Researcher: What surface does this nanobody cover? The target is a RelE/ParE family toxin from an Aequorivita type II toxin-antitoxin system.

Target: MDFNLEFSREADIEFNTIDCFFCAIGVGARFHKDFHLQMMRIQSNPFQFQVRYGDIRIVHLKDFKYSIHYNVVNETITVLRILNQHQSY

Starting nanobody: QVQLQESGGGLVQPGGSLRLSCAASGLTFDVVQYGWFRQAPGKEREFVAMIGPSDGDTDYADSVKGRFTISRDNGKNTVYLQMDSLKPEDTAVYYCAAQLYLGRRDGRIRFYISWGQGTQVTVSS

A model of the two together, with the target as the first chain:
Amino acid sequence: MDFNLEFSREADIEFNTIDCFFCAIGVGARFHKDFHLQMMRIQSNPFQFQVRYGDIRIVHLKDFKYSIHYNVVNETITVLRILNQHQSY
Amino acid sequence: QVQLQESGGGLVQPGGSLRLSCAASGLTFDVVQYGWFRQAPGKEREFVAMIGPSDGDTDYADSVKGRFTISRDNGKNTVYLQMDSLKPEDTAVYYCAAQLYLGRRDGRIRFYISWGQGTQVTVSS
Repeated sequence: MDFNLEFSREADIEFNTIDCFFCAIGVGARFHKDFHLQMMRIQSNPFQFQVRYGDIRIVHLKDFKYSIHYNVVNETITVLRILNQHQSY
Repeated sequence: QVQLQESGGGLVQPGGSLRLSCAASGLTFDVVQYGWFRQAPGKEREFVAMIGPSDGDTDYADSVKGRFTISRDNGKNTVYLQMDSLKPEDTAVYYCAAQLYLGRRDGRIRFYISWGQGTQVTVSS
């Protein structure tokens, strides 16, 4: 089953901010690779990751201390937030 | 409409090799990366390998590092997975995937992943 994936406005801002920071310190390519790998994992089976709060599921990046918070409604995956793992939600 | 067609699966003995191919057509959006995933009976679909816009931008699952090599032929819009030193635990349906960037709509970034129909790889002792 194919799922559409989109970002919330908050996640779009967060992604661009984080991407800009990592590009500025020379690890942007590594961040992009890790982030998009986790997105491909989400889209391959969005239900493989346990619901953590509300209807929200969380995937952690492999090499960076950030997490992707998303939900699934119908056939759409929405990335809601991209948060530093030290931040409480 | 993007279409992905896998080929090259089959039956092979342990220690053998196979080369999977994935032909992409209908590409009207930028491809962020291609990937190979696999699913054994009763298991979740798992990541195998991925390749970005250039040949050097690759990553592999730990279980296949050193045995599998992903590559692409940009002139043919084709992605390959060379599988060497095959083991019975590599038995699975292998899926090609393309992650597409669809641009922005109403301030939201949109991505789409297109999947192939899969090709069976069976490694029997």

Modeller: It covers the target's strand around Leu5 and Phe7, the helix bearing Asp12, and a helical face from Lys33 to Ser44. The nanobody's CDR3 pairs with the strand, while all three CDRs and some framework residues meet that face. Numbering is sequential along each chain, with no antibody scheme. All structures and binding effects here are computed, not measured.

Researcher: What do F111Y and Y112R do together? Binder Phe111 pairs with the backbone of target Leu5 and contacts Leu5, Phe7, His36 and Met39; binder Tyr112 hydrogen-bonds to target Asp2.

Modeller: This variant is far superior by the score and becomes the incumbent, the design that later mutations build on. Tyr111 keeps those contacts, while Arg112 only brushes target Asn4 and Gln43. The contacts don't explain the gain, and neither mutation can take sole credit.

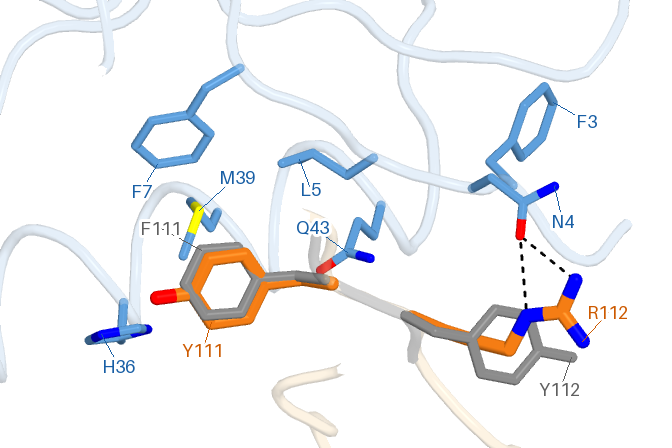
F111Y and Y112R near target Asn4, Leu5, Phe7 and His36, with old side chains gray, new ones orange and target residues blue. Only one of the repeated predictions is pictured each time, with dashes for its possible hydrogen bonds; only those that persist from model to model count as bonds in the text.

Researcher: And A97Y? Ala97, at the base of CDR3, just grazes target Met40.

Modeller: The predicted effect is negative. Tyr97 rests against Met40, but binder Val32 and Gln33 lose their packing with target His36, and binder Met50 with target Leu37. The ring may crowd its neighbours out of place.

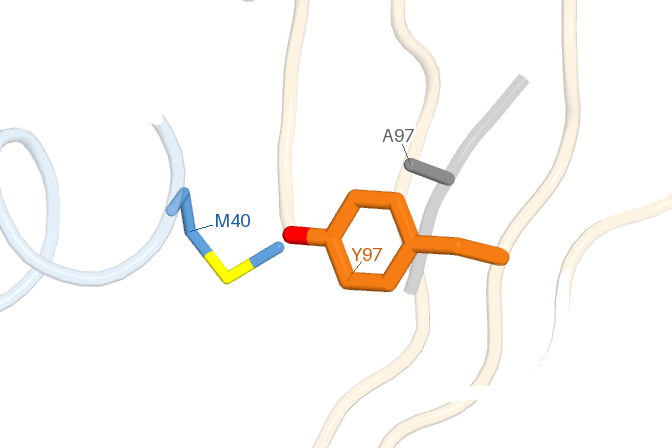
A97Y beside target Met40.

Researcher: What about M50W with Q99M? Met50 in CDR2 lies against target Leu37; Gln99 in CDR3 contacts target Met40 and hydrogen-bonds to Gln43.

Modeller: The pair is expected to reduce affinity greatly. The complex cannot be modelled reliably, so the new contacts are unknown. Excess bulk or a lost polar bond could be responsible.

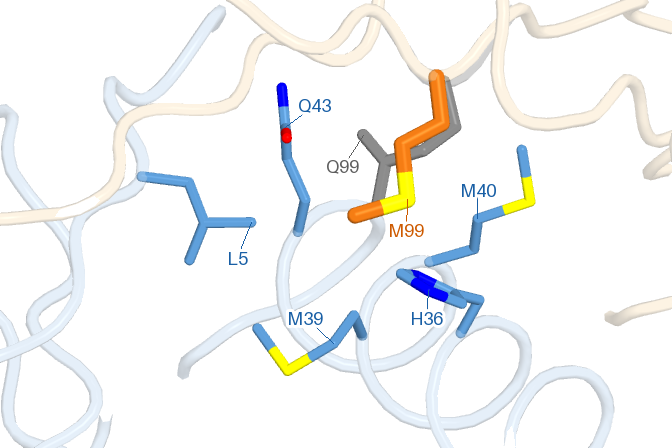
Q99M with target His36, Met40 and Gln43.

Researcher: R112E reverses the charge of the arginine lying lightly against target Asn4 and Gln43. How does it fare?

Modeller: It is far inferior by the score. Glu112 skims Gln43, and binder Tyr111 gains a hydrogen bond to target His36. An acid may be unwelcome near the target's Asp2 and Glu6, though no direct repulsion appears.

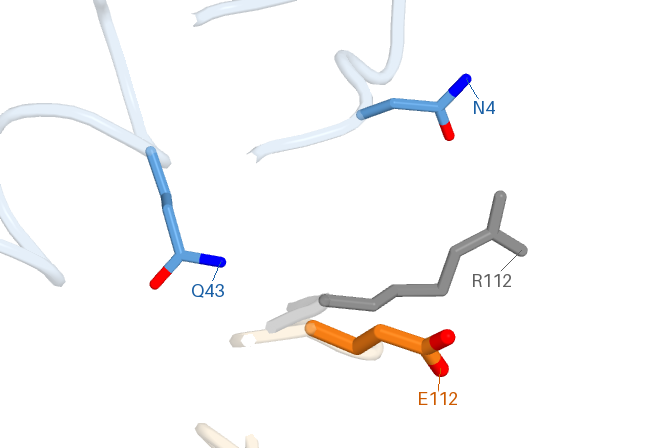
R112E beside target Asn4 and Gln43.

Researcher: What of I113M, where CDR3 sits on target Met40 and Gln43?

Modeller: It is expected to enhance affinity, and it joins the incumbent. Met113 has the same partners, so perhaps its flexible, unbranched chain fits the helix more comfortably.

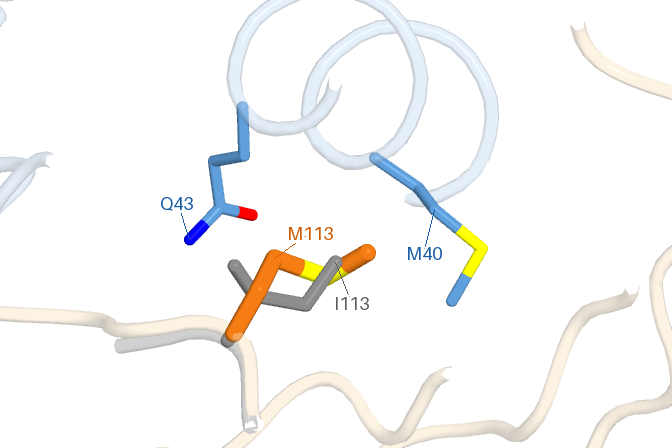
I113M with target Met40 and Gln43.

Researcher: And G56R with Y111H? Gly56 in CDR2 has no stable target contact, while Tyr111 sits among target Leu5, Phe7, His36 and Met39.

Modeller: The predicted effect is strongly negative. Arg56 finds no partner. His111 keeps the backbone bond but loses Phe7 and His36, and binder Val32 and Gln99 also lose contacts with target His36. A smaller, more polar ring probably fills this largely hydrophobic site poorly, although Arg56 may contribute.

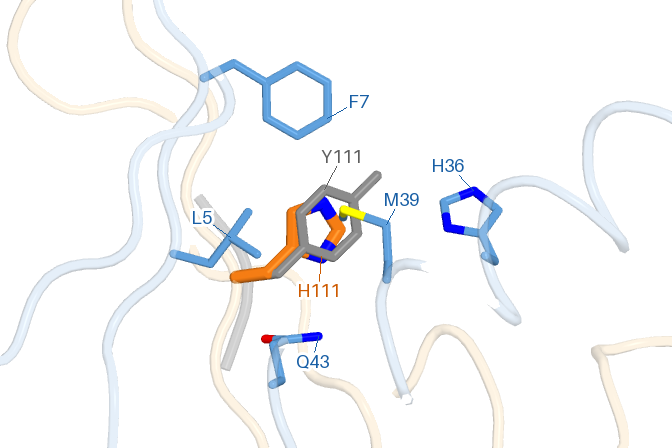
Y111H among target Leu5, Phe7, His36 and Met39.

Researcher: How about D59S with R108G? Asp59 in CDR2 touches target Leu37 and forms a salt bridge with Lys62; Arg108 in CDR3 forms one with target Glu6.

Modeller: By the score, this is far inferior to the incumbent. Ser59 only grazes target Lys33 and Leu37, and Gly108 target Phe7 and Asp12. Binder Met50 gains target Met40, but binder Gln33 loses its bond to target His36. Removing both salt bridges is the likely cost, in unknown shares.

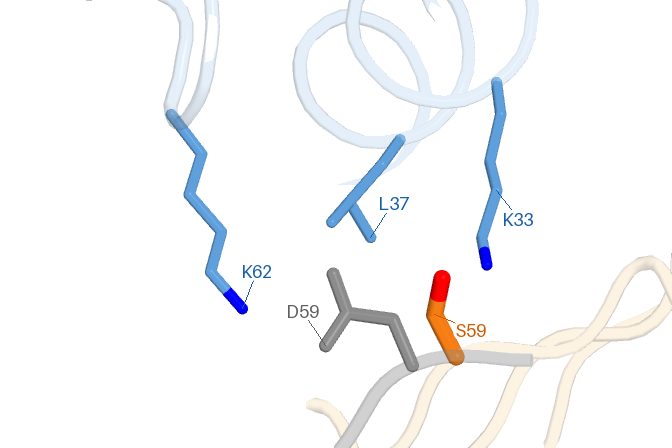
D59S near target Lys33, Leu37 and Lys62.

Researcher: Gly107 in CDR3 makes no lasting contact with the target. What does G107L do?

Modeller: A large reduction in affinity is expected. Leu107 makes none either, while binder Val32 and Gln99 lose contacts with target His36. Glycine permits backbone angles that other residues resist, and the loop may need them.

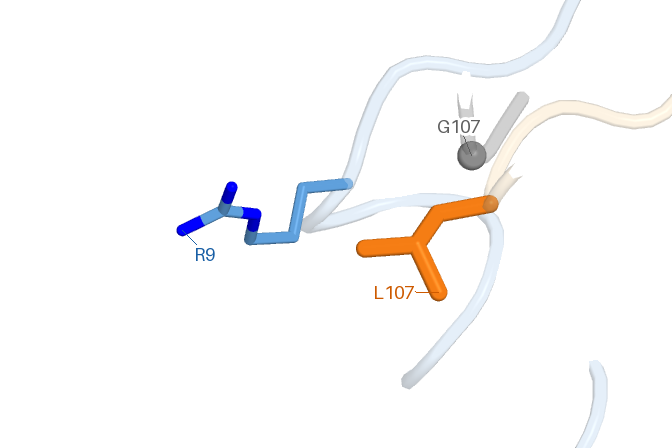
G107L near target Arg9.

Researcher: And G107R, at that same unengaged glycine?

Modeller: Its predicted effect is negative, though less so than leucine's. Arg107 has no steady partner, and binder Tyr111 replaces Gln99 in hydrogen-bonding to target His36. The loop may again be strained, with a polar side chain better tolerated in solvent.

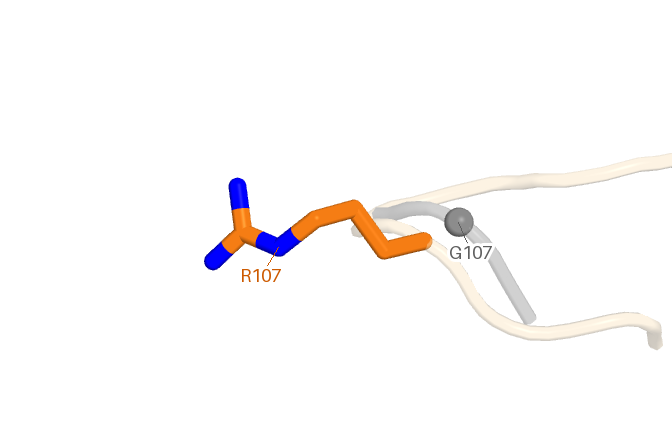
G107R, with no target residue close enough to draw.

Researcher: What happens with I109T and R112M? Binder Ile109 pairs with the backbone of target Phe7 and leans on Phe7 and Asp12. In the incumbent, Arg112 hydrogen-bonds to target Asn4.

Modeller: The predicted effect is about neutral, so the incumbent stays. Thr109 keeps the Phe7 contacts and hydrogen-bonds to Asp12, while Met112 makes only glancing contacts. Binder Asp106 and Arg108 newly engage target Arg9. Gains may offset the lost Asn4 bond, or both mutations may matter little.

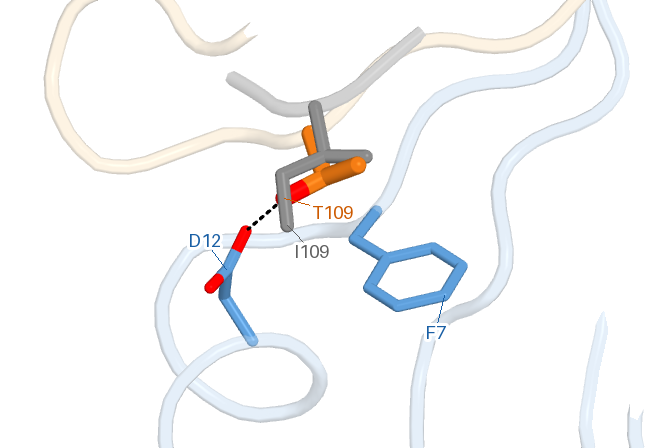
I109T with target Phe7 and Asp12.

Researcher: And R104Y with R110F in CDR3? Arg104 forms a salt bridge with target Asp12, and Arg110 brushes target Leu5 and Glu6.

Modeller: These are expected to reduce affinity sharply. Tyr104 hydrogen-bonds to Asp12, and Phe110 lies against Glu6. That probably compensates poorly for removing two positive charges beside acidic residues.

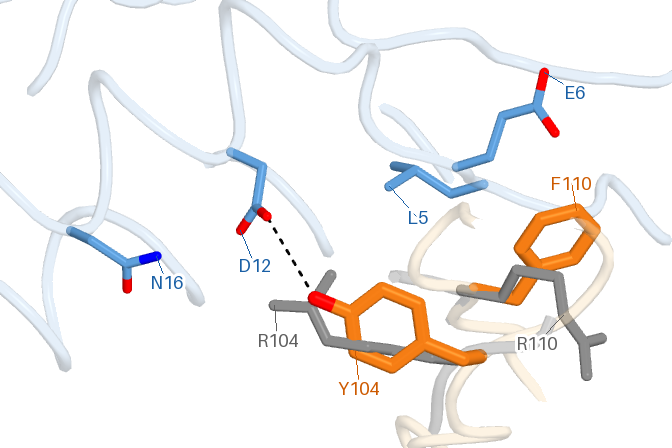
R110F and R104Y with target Leu5, Glu6, Asp12 and Asn16.

Researcher: What about Q33G with I109H? Gln33 in CDR1 bonds to the backbone of target His36 and contacts His36 and Met40; Ile109 still meets target Phe7 and Asp12.

Modeller: The variant is roughly level by the score and isn't kept. Gly33 loses contact, while His109 retains Phe7 and hydrogen-bonds to Asp12. Binder Met50 and Arg108 gain packing with target Met40 and Phe7 respectively, which may balance the loss.

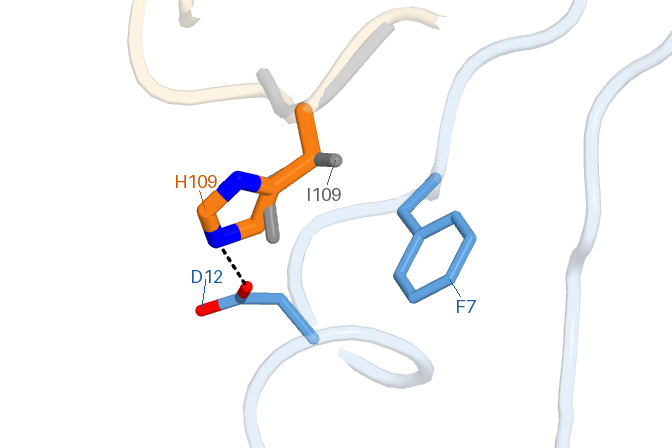
I109H beside target Phe7 and Asp12.

Researcher: How do G107K and Y111H combine? They replace the contact-free glycine and the tyrosine against target Leu5, Phe7, His36 and Met39.

Modeller: Their predicted effect is large and negative. Lys107 scarcely reaches target Asp12, and His111 again loses Phe7 and His36. Both loop strain and poorer packing may contribute.

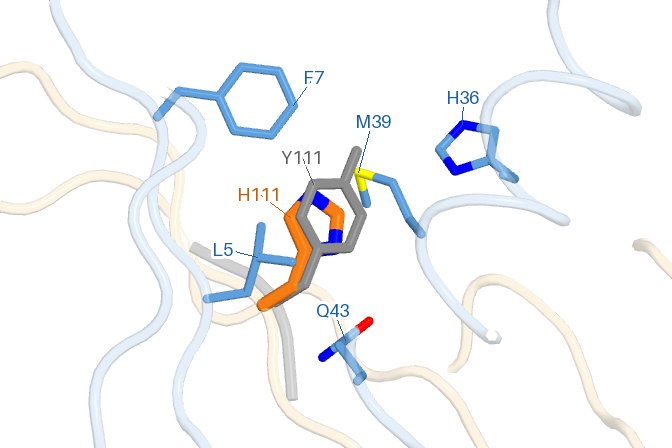
Y111H with target Leu5, Phe7, His36 and Met39.

Researcher: And G107K with Y111F, starting from those same residues and contacts?

Modeller: This is inferior to the incumbent by the score, but less severely. Lys107 again grazes target Asp12, while Phe111 keeps all four of tyrosine's partners. Since both variants carry Lys107, the comparison favors phenylalanine over histidine, probably for its fuller packing. It doesn't separate phenylalanine from tyrosine.

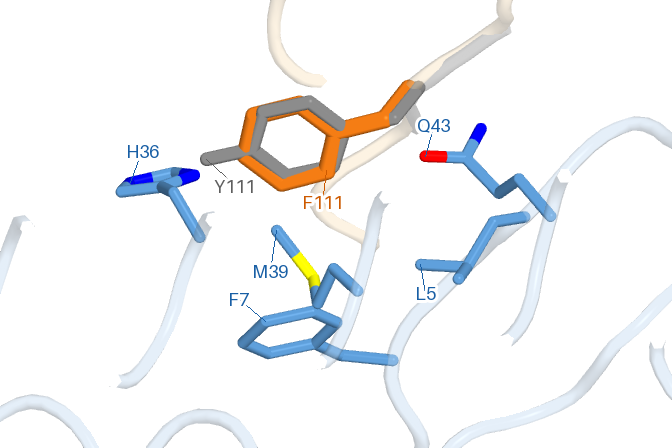
Y111F among target Leu5, Phe7, His36 and Met39.

Researcher: What do G52M and I109K do? Gly52 in CDR2 has no regular partner, and Ile109 rests on target Phe7 and Asp12.

Modeller: The predicted effect is positive, and both enter the incumbent. Met52 lies against target Lys33, which gains a salt bridge with binder Asp57. Lys109 keeps the Phe7 contacts, reaches target Phe15, forms a salt bridge with Asp12 and hydrogen-bonds to Asn16. Lysine's nonpolar stem and charged tip seem suited to this mixed surface, but either mutation could drive the gain.

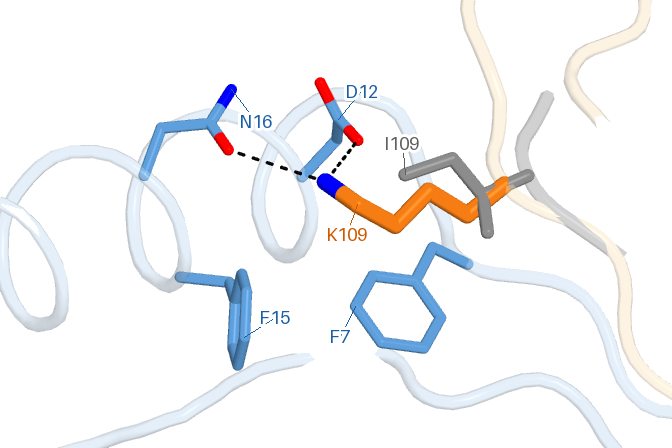
I109K with target Phe7, Asp12, Phe15 and Asn16.

Researcher: And L100V with R104Y? Leu100 in CDR3 has no persistent target contact, while Arg104 pairs with target Asp12.

Modeller: The variant is expected to reduce affinity. Val100 stays unengaged, and Tyr104 trades the salt bridge for a hydrogen bond, though binder Gln99 regains its bond to target His36. Both variants containing R104Y fall behind, suggesting that the charge matters, but neither isolates it.

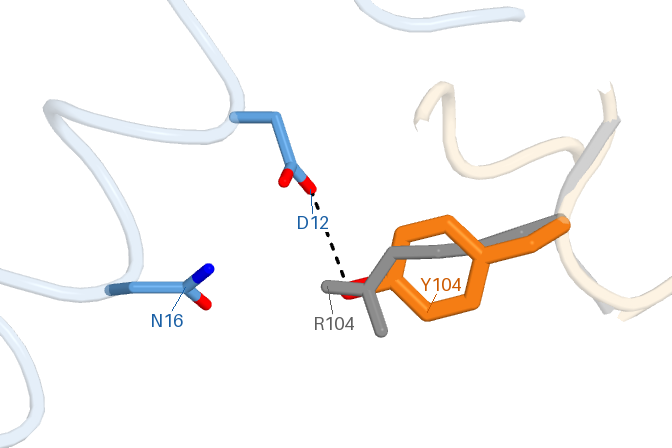
R104Y near target Asp12 and Asn16.

Researcher: Which design is best overall?

Modeller: The one carrying G52M, I109K, F111Y, Y112R and I113M. It is far superior to the start by the score, and its interface is predicted with confidence.

Its sequence: QVQLQESGGGLVQPGGSLRLSCAASGLTFDVVQYGWFRQAPGKEREFVAMIMPSDGDTDYADSVKGRFTISRDNGKNTVYLQMDSLKPEDTAVYYCAAQLYLGRRDGRKRYRMSWGQGTQVTVSS

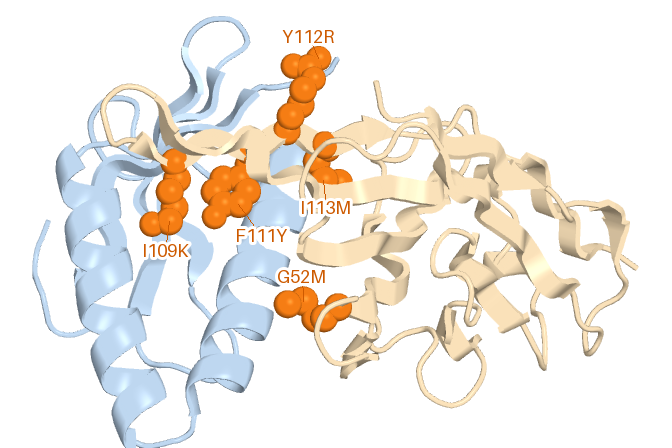
The final complex, with the target pale blue, the binder pale orange and side chains that differ from the start as orange spheres.

Researcher: So what does this target want from a binder?

Modeller: The predictions favor a CDR3 that pairs its backbone with the target strand through positions 109 and 111. They favor a large aromatic ring at 111, against target Leu5, Phe7, His36 and Met39, and methionine at 113, over target Met40 and Gln43.

They also lean toward complementary charges, though mostly on evidence from paired mutations: binder Arg104 and Lys109 at target Asp12, binder Arg108 at target Glu6, and binder Asp59 at target Lys62. Binder Met52 against target Lys33 and arginine at 112 belong to improved variants, without separate proof.

In the binder, they argue against replacing Gly107, or placing glutamate at 112, histidine at 111 or tyrosine at 97, and against combining M50W with Q99M.